A tryptophan in a helix was the most distinctive residue of the site, which also held exposed hydrophobic side chains and several acidic ones. The target was a ladderlectin-like protein from Percomorphaceae, possibly a single domain of it, and the binder was a 116-residue nanobody. All structures were predicted, and the binding outcomes were computed from them rather than measured.

Target sequence: MIGASKAQEIVCPEGWTRFQGRCYYYNTEALTWPEADANCAGLEASLVSIHSPQEYTFLFQQVPVNGISATWLGGFYLEGEWMWLDGSWFYQGFFAEPSPYNTNPCLSVFSSDGWINYNCNQYFPSFCVKAALSHTGQTE

Starting nanobody: EVQLQASGGGLVQAGGSLRLSCAASRSSFRILLMGWYRQAPGKQRELVASIKLNRTTKYPDSVKGRFAISRDNAENTVYLQMNSLKPEDTAVYYCNTKNVFSTEFWGQGTQVTVSS

Modelled complex:
């Protein structure tokens, strides 16, 4: 029993799926992007940011096979740049076939097609994410 | 629709400081960008400071180093700390907000007067 335990965040609420220290929730209710943002915030979470191909692949596996809709992510375009709602670095390399940013400033994913930007008034399911908490409630 | 209430203006001597605040009413849309603009008589309205949701800031050279913008996301309030004020800072100061649709809402303005 030596050394500080940097407990991995392994606990997710019921209905949430764990991946690499984070908890993910697929909300099947079709909402506009701002409504999806508010919904995730009400769950003490955020619309998803995606930072690796592995995370991307994991999230696609959570979309129902018979789903034909895009799914909202936490990316948005404002003042000349794409950003994630959580402030993390935005990588544009996953755009499959981008639409004009000023009229389609909200980010989604559609099956395996990569990022698809869209009008924020569309109604789509969404992904929420939050850190998984250990029983200690701490990470380093 | 977002209503903006600005306050904190007034008369101050050159070299002095003022702190402006602007509270936005509750909205169904998250406010992604908040900013301060100013307009002196006979001049165009110009950006003074802006701050994004991730707190990235932008300032023109005329105020950089003297003015500091900050925001309280829980209260939907933006602040402008103005230090080392100069007579040329005299203007009506307006706050604004933008949401994801790039829709802008503007406050009524607050007068700042810097005497020499």

Numbering runs sequentially along each chain and follows no antibody scheme. The tryptophan, target W33, lay against the binder's CDR3, while CDR1 and CDR2 covered neighbouring parts of the site. Each trial mutated the best design so far, called the parent sequence, and was compared with it.

## Trial 1: positions 32, 33 and 100

For L32Y/L33H/V100F, the predicted change in binding was a large decrease. In the parent sequence, binder L32 lay against target F76 and L78, binder L33 against target E79, and binder V100 against target W33 and C120. The variant had no reliable pose. Three aromatic rings may have crowded surfaces that suited aliphatic side chains, but no single mutation could be blamed.

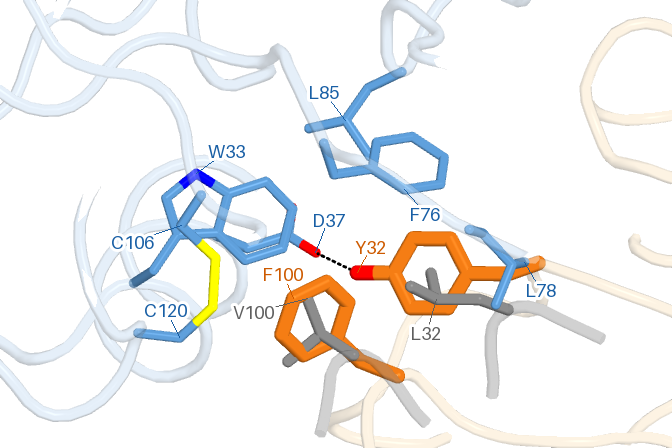
V100F and L32Y near target W33, F76, L78 and C120, with old side chains in gray, new ones in orange and target residues in blue. Only one of the repeated predictions is pictured each time, with dashes for its possible hydrogen bonds; the text follows the consensus of the predictions, so the two can differ.

## Trial 2: position 33

Against the target, the L33H variant was predicted to perform far worse than the parent sequence. The CDR1 leucine had rested on target E79, and with histidine the complex could not be modelled with confidence. Histidine can pair with a carboxylate, so the old contact offered no clear explanation.

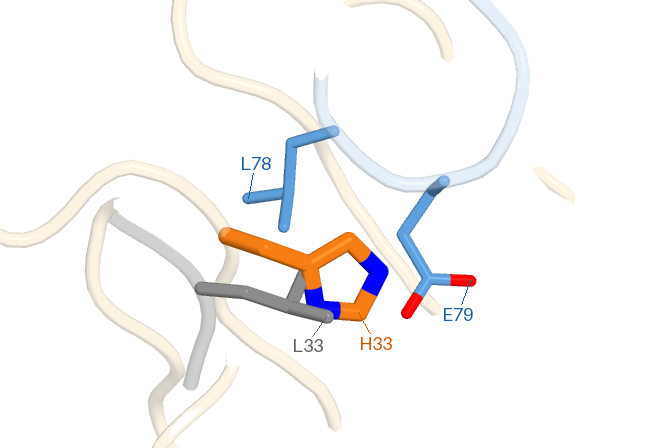
L33H beside target L78 and E79.

## Trial 3: positions 29, 32 and 100

Predicted binding strength for F29I/L32H/V100Y seemed far lower than for the parent sequence. Binder F29 had touched target P34, while binder L32 and V100 had covered the nonpolar surface around target F76 and W33. No dependable pose emerged. Polar rings at 32 and 100 may have fitted that surface poorly, though the three effects could not be separated.

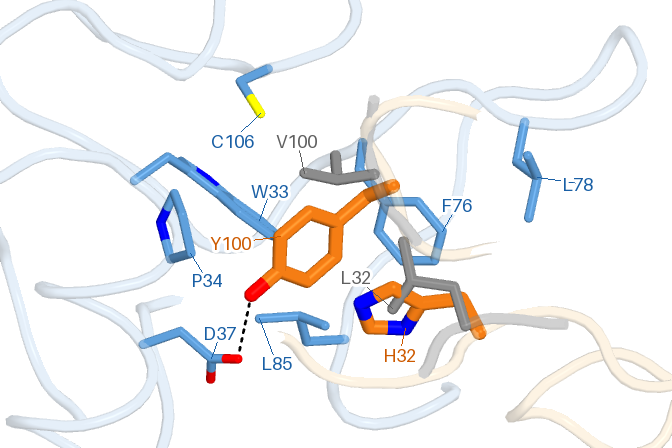
V100Y and L32H near target W33, P34, F76 and L78.

## Trial 4: position 99

The binder was changed by N99Y, and severe impairment of binding was predicted. This CDR3 asparagine had only grazed target L78, yet the tyrosine variant could not be placed with confidence. So faint a contact did not explain the loss, and the larger ring may instead have disturbed the loop.

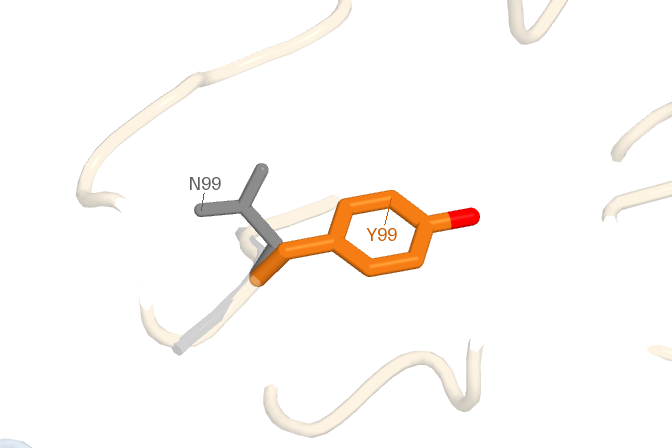
N99Y, with no target residue close enough to be drawn.

## Trial 5: positions 30, 32 and 101

For R30Q/L32I/F101Y, computed binding showed a large decrease. Binder R30 had formed a salt bridge with target D37 and touched L85, binder L32 had met target F76 and L78, and binder F101 had lain on target P34, C120 and N121. The variant's pose was uncertain. Glutamine removed the charge facing D37, one plausible cause among the three mutations.

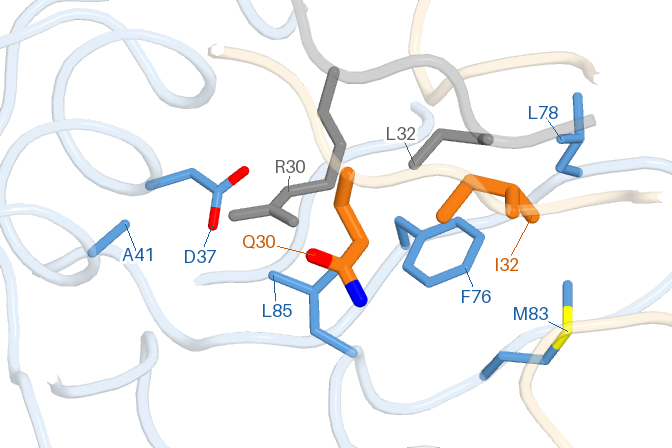
L32I and R30Q near target D37, F76, L78 and L85.

## Trial 6: position 101

The F101Y variant performed better against the target than the parent sequence in the prediction. The CDR3 ring kept its contacts with target P34, C120 and N121 and added a hydrogen bond to N121. Tyrosine probably suited this partly polar spot by supplying a hydroxyl without giving up aromatic packing. F101Y was carried forward.

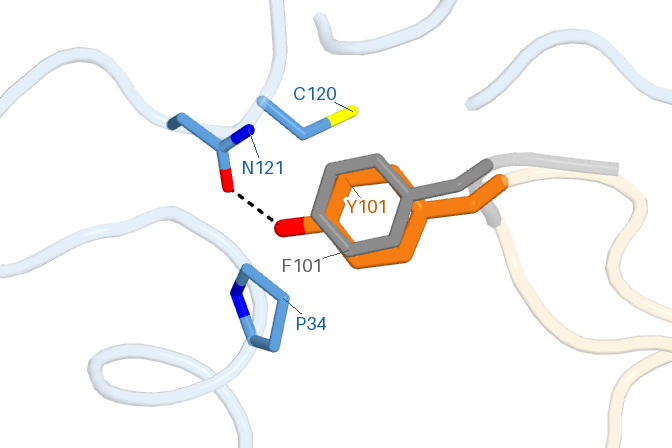
F101Y against target P34, C120 and N121.

## Trial 7: position 53

Modelled binding strength for L53M seemed lower than for the parent sequence. Both side chains at this CDR2 position touched target L85, while binder R30 lost its packing against target D37. The more flexible methionine may have fitted less snugly, but the contacts left the reason open. Leucine was kept.

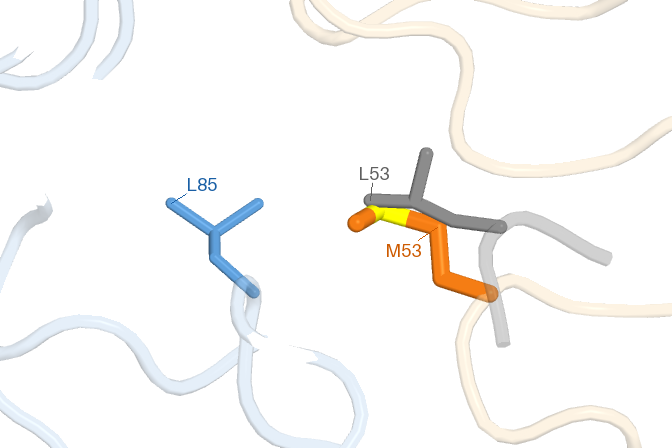
L53M against target L85.

## Trial 8: position 29

With F29I, what followed for predicted binding was enhancement. Isoleucine in CDR1 met target P34 as phenylalanine had, so a compact hydrophobic side chain appeared sufficient against the proline ring. Binder R30 again lost its packing on target D37, and the contacts did not account for the gain. F29I joined F101Y in the parent sequence.

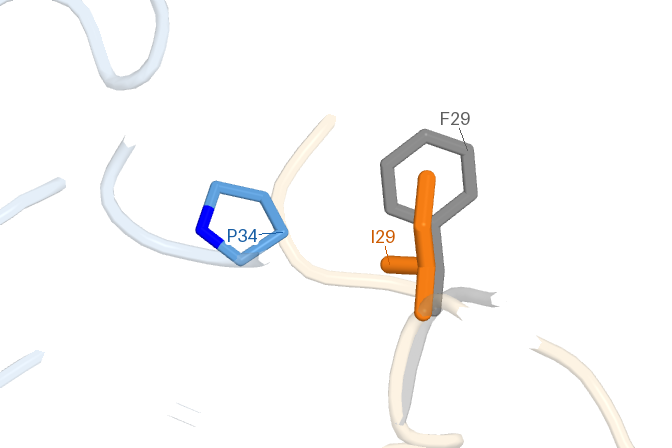
F29I against target P34.

## Trial 9: position 52

For K52T, the predicted change in binding was a decrease. The CDR2 lysine had lain along target E81 and M83 and formed a salt bridge with E81. Threonine kept only the M83 contact, probably because it had neither the reach nor the charge to engage the glutamate. Lysine stayed.

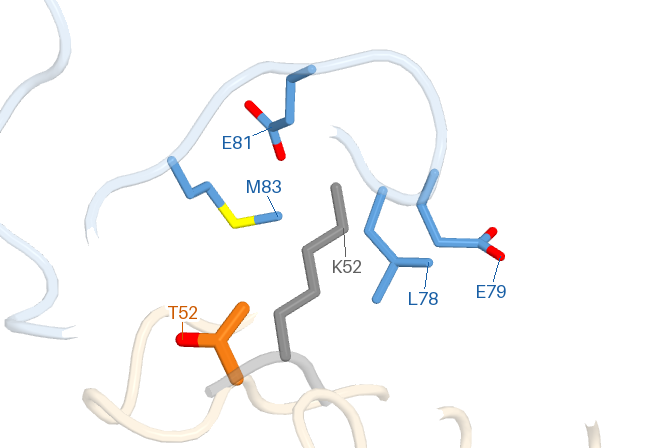
K52T near target L78, E79, E81 and M83.

## Trial 10: positions 33, 56 and 100

Against the target, L33H/T56P/V100I was predicted to outperform the parent sequence. Binder I100 kept valine's contacts with target W33 and C120 and also reached F76, P105 and C106. Binder H33 rested on target E79 as leucine had, and position 56 made no stable contact before or after. Elsewhere, binder K52 and L53 gained packing on target F76, K52 hydrogen-bonded to the backbone of target L78, and binder N54 left target G87.

Isoleucine's extra carbon plausibly filled the hydrophobic patch better, but no variant isolated it. L33H had done very poorly alone in trial 2, so its effect seemed to depend on the surrounding sequence. All three mutations were carried forward.

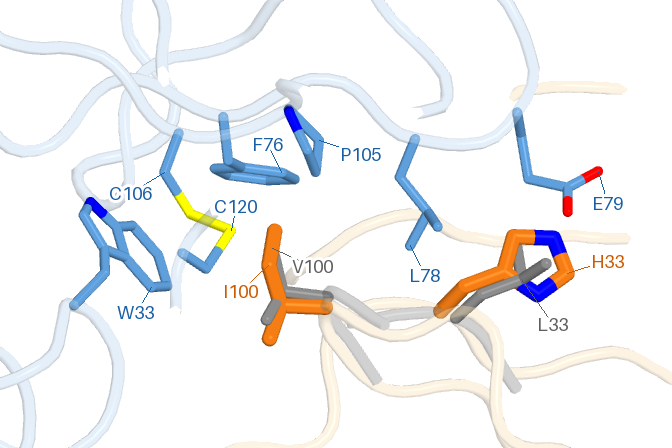
V100I and L33H near target W33, F76, E79, P105, C106 and C120.

## Trial 11: position 32

Computed binding strength for L32M seemed far lower than for the parent sequence. Leucine had sat against target F76 and L78, whereas methionine only brushed L78. Binder I31 moved onto target W33 and F76, and binder H33 onto L78, but binder I29 lost target P34 and binder K52 lost packing on F76 and E81. The rearrangement suggested that leucine's particular shape helped seat the interface.

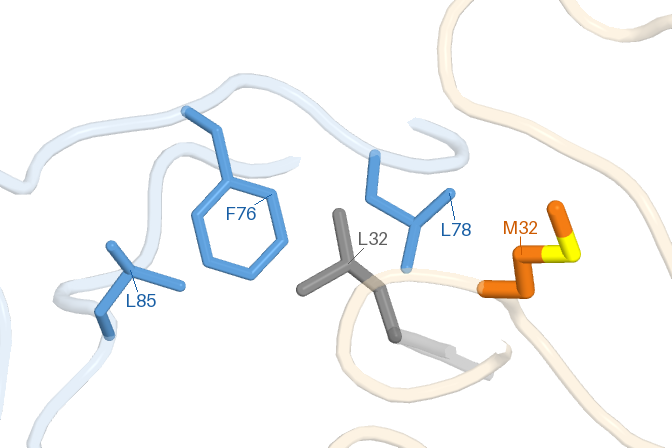
L32M near target F76, L78 and L85.

## Trial 12: positions 30, 98 and 100

The binder was changed by R30G/K98N/I100G, and predicted binding was heavily impaired. These mutations removed the side chains behind two salt bridges, binder R30 to target D37 and binder K98 to target E79, along with the isoleucine covering the target's W33 patch. No trustworthy pose remained, and any of these losses could have contributed.

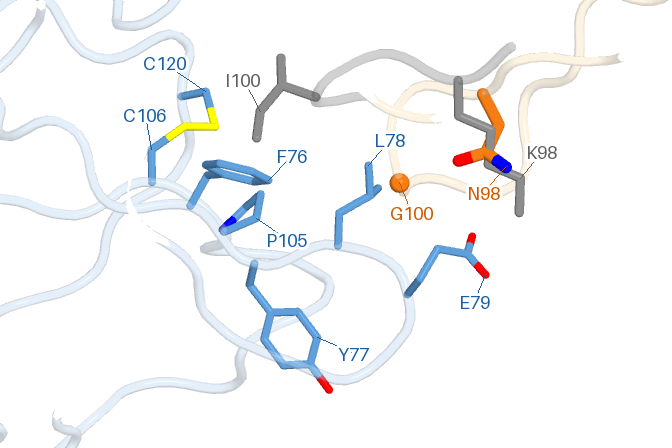
I100G and K98N, with the variant laid onto the parent sequence's pose, near target F76, E79, P105 and C120.

## Trial 13: position 102

For S102R, predicted binding was essentially unchanged. The CDR3 serine had scarcely reached target L78. Arginine lay against it, touched target N102 and hydrogen-bonded to that residue's backbone, and binder K52 also gained contact with L78. The cost of ordering a long, flexible side chain may have offset these additions. Serine was retained.

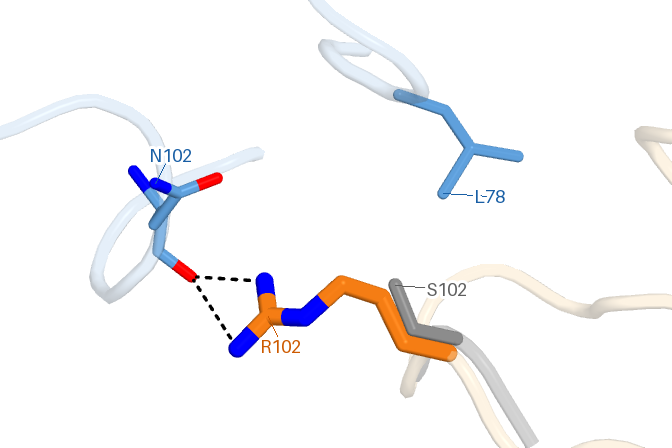
S102R beside target L78 and N102.

## Trial 14: position 57

The T57N variant was predicted to perform far worse against the target than the parent sequence. Binder T57, in CDR2, had made no lasting contact with the target, yet asparagine left the complex without a reliable pose. The contacts gave no explanation, and an effect on the binder's own conformation was possible.

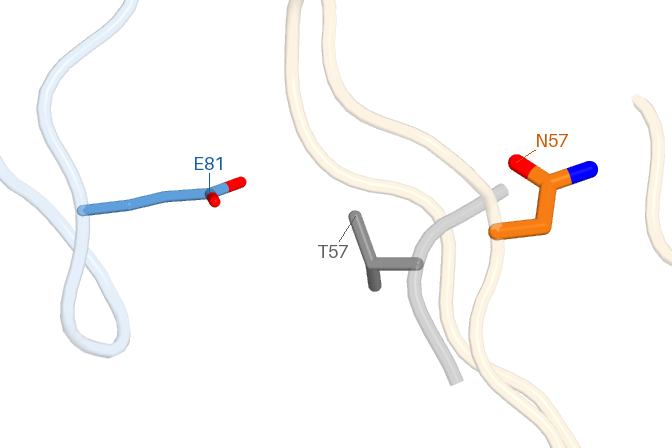
T57N near target E81, with the variant laid onto the parent sequence's pose.

## Trial 15: positions 30, 32 and 52

Binding strength for R30K/L32W/K52M seemed far lower in the prediction than for the parent sequence, and the pose was uncertain. Lysine kept a positive charge at the position facing target D37, but tryptophan added bulk where leucine had met target F76 and L78. Methionine could supply neither the salt bridge of binder K52 to target E81 nor its hydrogen bonds to the L78 and E81 backbone. The individual effects remained unresolved.

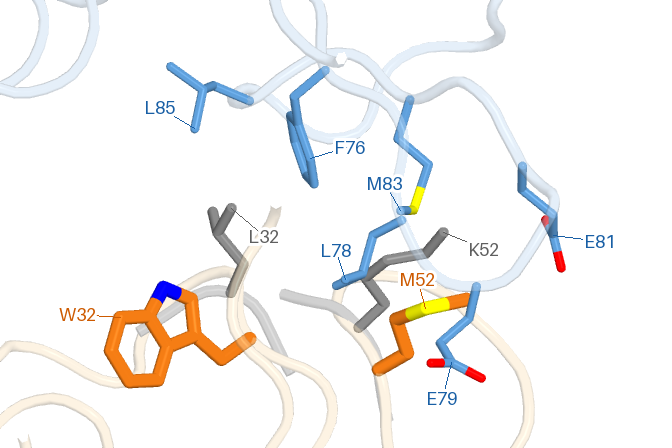
K52M and L32W near target F76, L78, E81 and M83.

## Trial 16: position 30

R30T brought a large predicted impairment of binding. Threonine hydrogen-bonded to target D37 in place of arginine's packing and salt bridge. Binder R55 gained contact with target W89, but binder I29 lost target P34 and binder K52 lost target F76. A short, neutral side chain appeared to be a poor substitute for a long, charged one at this aspartate.

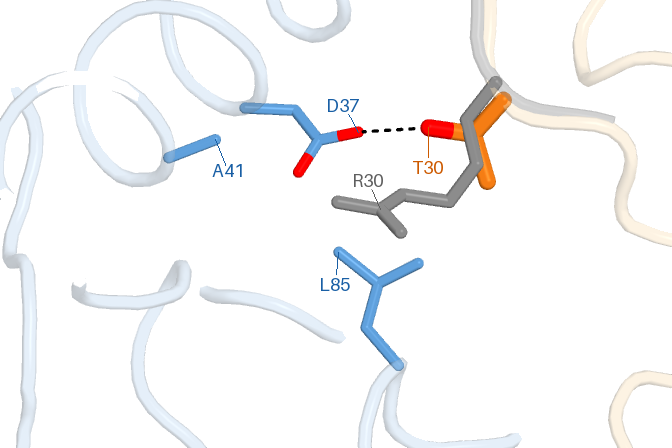
R30T near target D37, A41 and L85.

## Trial 17: positions 56, 101 and 102

For P56T/Y101F/S102G, computed binding showed a decrease. Binder F101 kept the ring's packing but lost the hydrogen bond to target N121. Position 56 still had no stable contact, and binder G102, like serine, only skimmed target L78. Binder H33 and N54 gained contacts, while binder K52 lost target F76 and its bond to the L78 backbone, and binder L53 lost target M83. The missing hydroxyl was a likely contributor given trial 6, but was not isolated here.

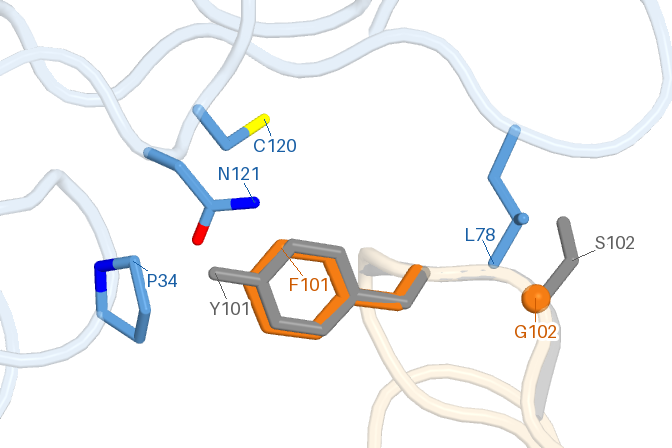
Y101F and S102G near target P34, L78, C120 and N121.

## Trial 18: position 57

Against the target, T57V was predicted to perform on par with the parent sequence. Valine made a faint contact with target E81, where threonine had none that persisted. Binder K52 gained target L78, and binder Y101 lost target C120. Valine shares threonine's beta-branched shape and asparagine does not, so shape may have mattered here more than polarity. Threonine was kept.

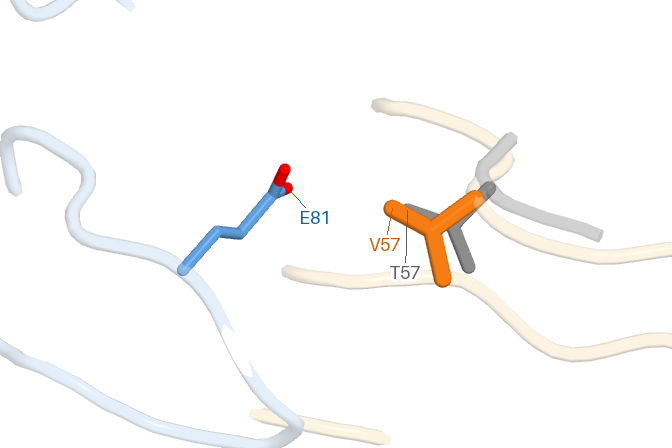
T57V beside target E81.

## What the predictions favored

The best design was the one from trial 10, carrying F29I/L33H/T56P/V100I/F101Y. It had a confidently modelled interface and was predicted to bind far better than the starting nanobody.

Final nanobody: EVQLQASGGGLVQAGGSLRLSCAASRSSIRILHMGWYRQAPGKQRELVASIKLNRPTKYPDSVKGRFAISRDNAENTVYLQMNSLKPEDTAVYYCNTKNIYSTEFWGQGTQVTVSS

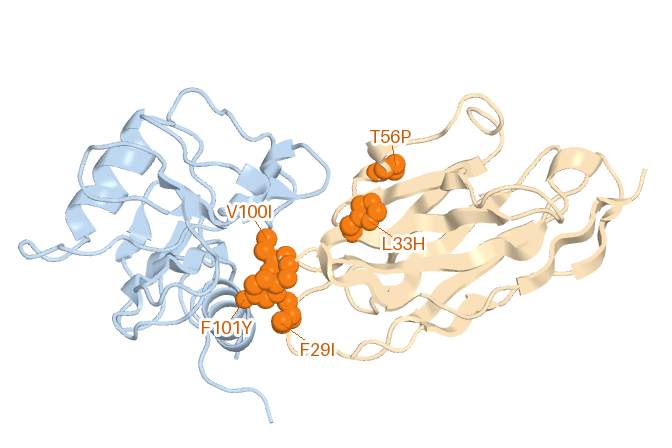
The whole final complex, with the target in pale blue, the binder in pale orange and the side chains that differ from the start as orange spheres.

The predictions favored fitted aliphatic side chains on the target's hydrophobic surface: binder I29 on P34, L32 on F76 and L78, L53 on F76, M83 and L85, and I100 among W33, F76, P105, C106 and C120. At binder position 101, they preferred tyrosine, which packed and also hydrogen-bonded to target N121.

The target's acidic residues were met by long, positive side chains, with binder R30 on D37, K52 on E81 and K98 on E79. Single mutations supported the first two pairs, whereas K98 was only changed in combination. Binder R55, never varied, touched target M83 and bonded to the G87 backbone. Binder H33 lay on target E79, but fared well only in the later sequence context.

The predictions argued against short, neutral residues at binder positions 30 and 52, and against methionine at 32 or 53. Every variant with an aromatic ring at 32 or 100 also fared poorly, though always alongside other mutations. Even positions with little target contact needed care, since N99Y and T57N each caused a large predicted loss.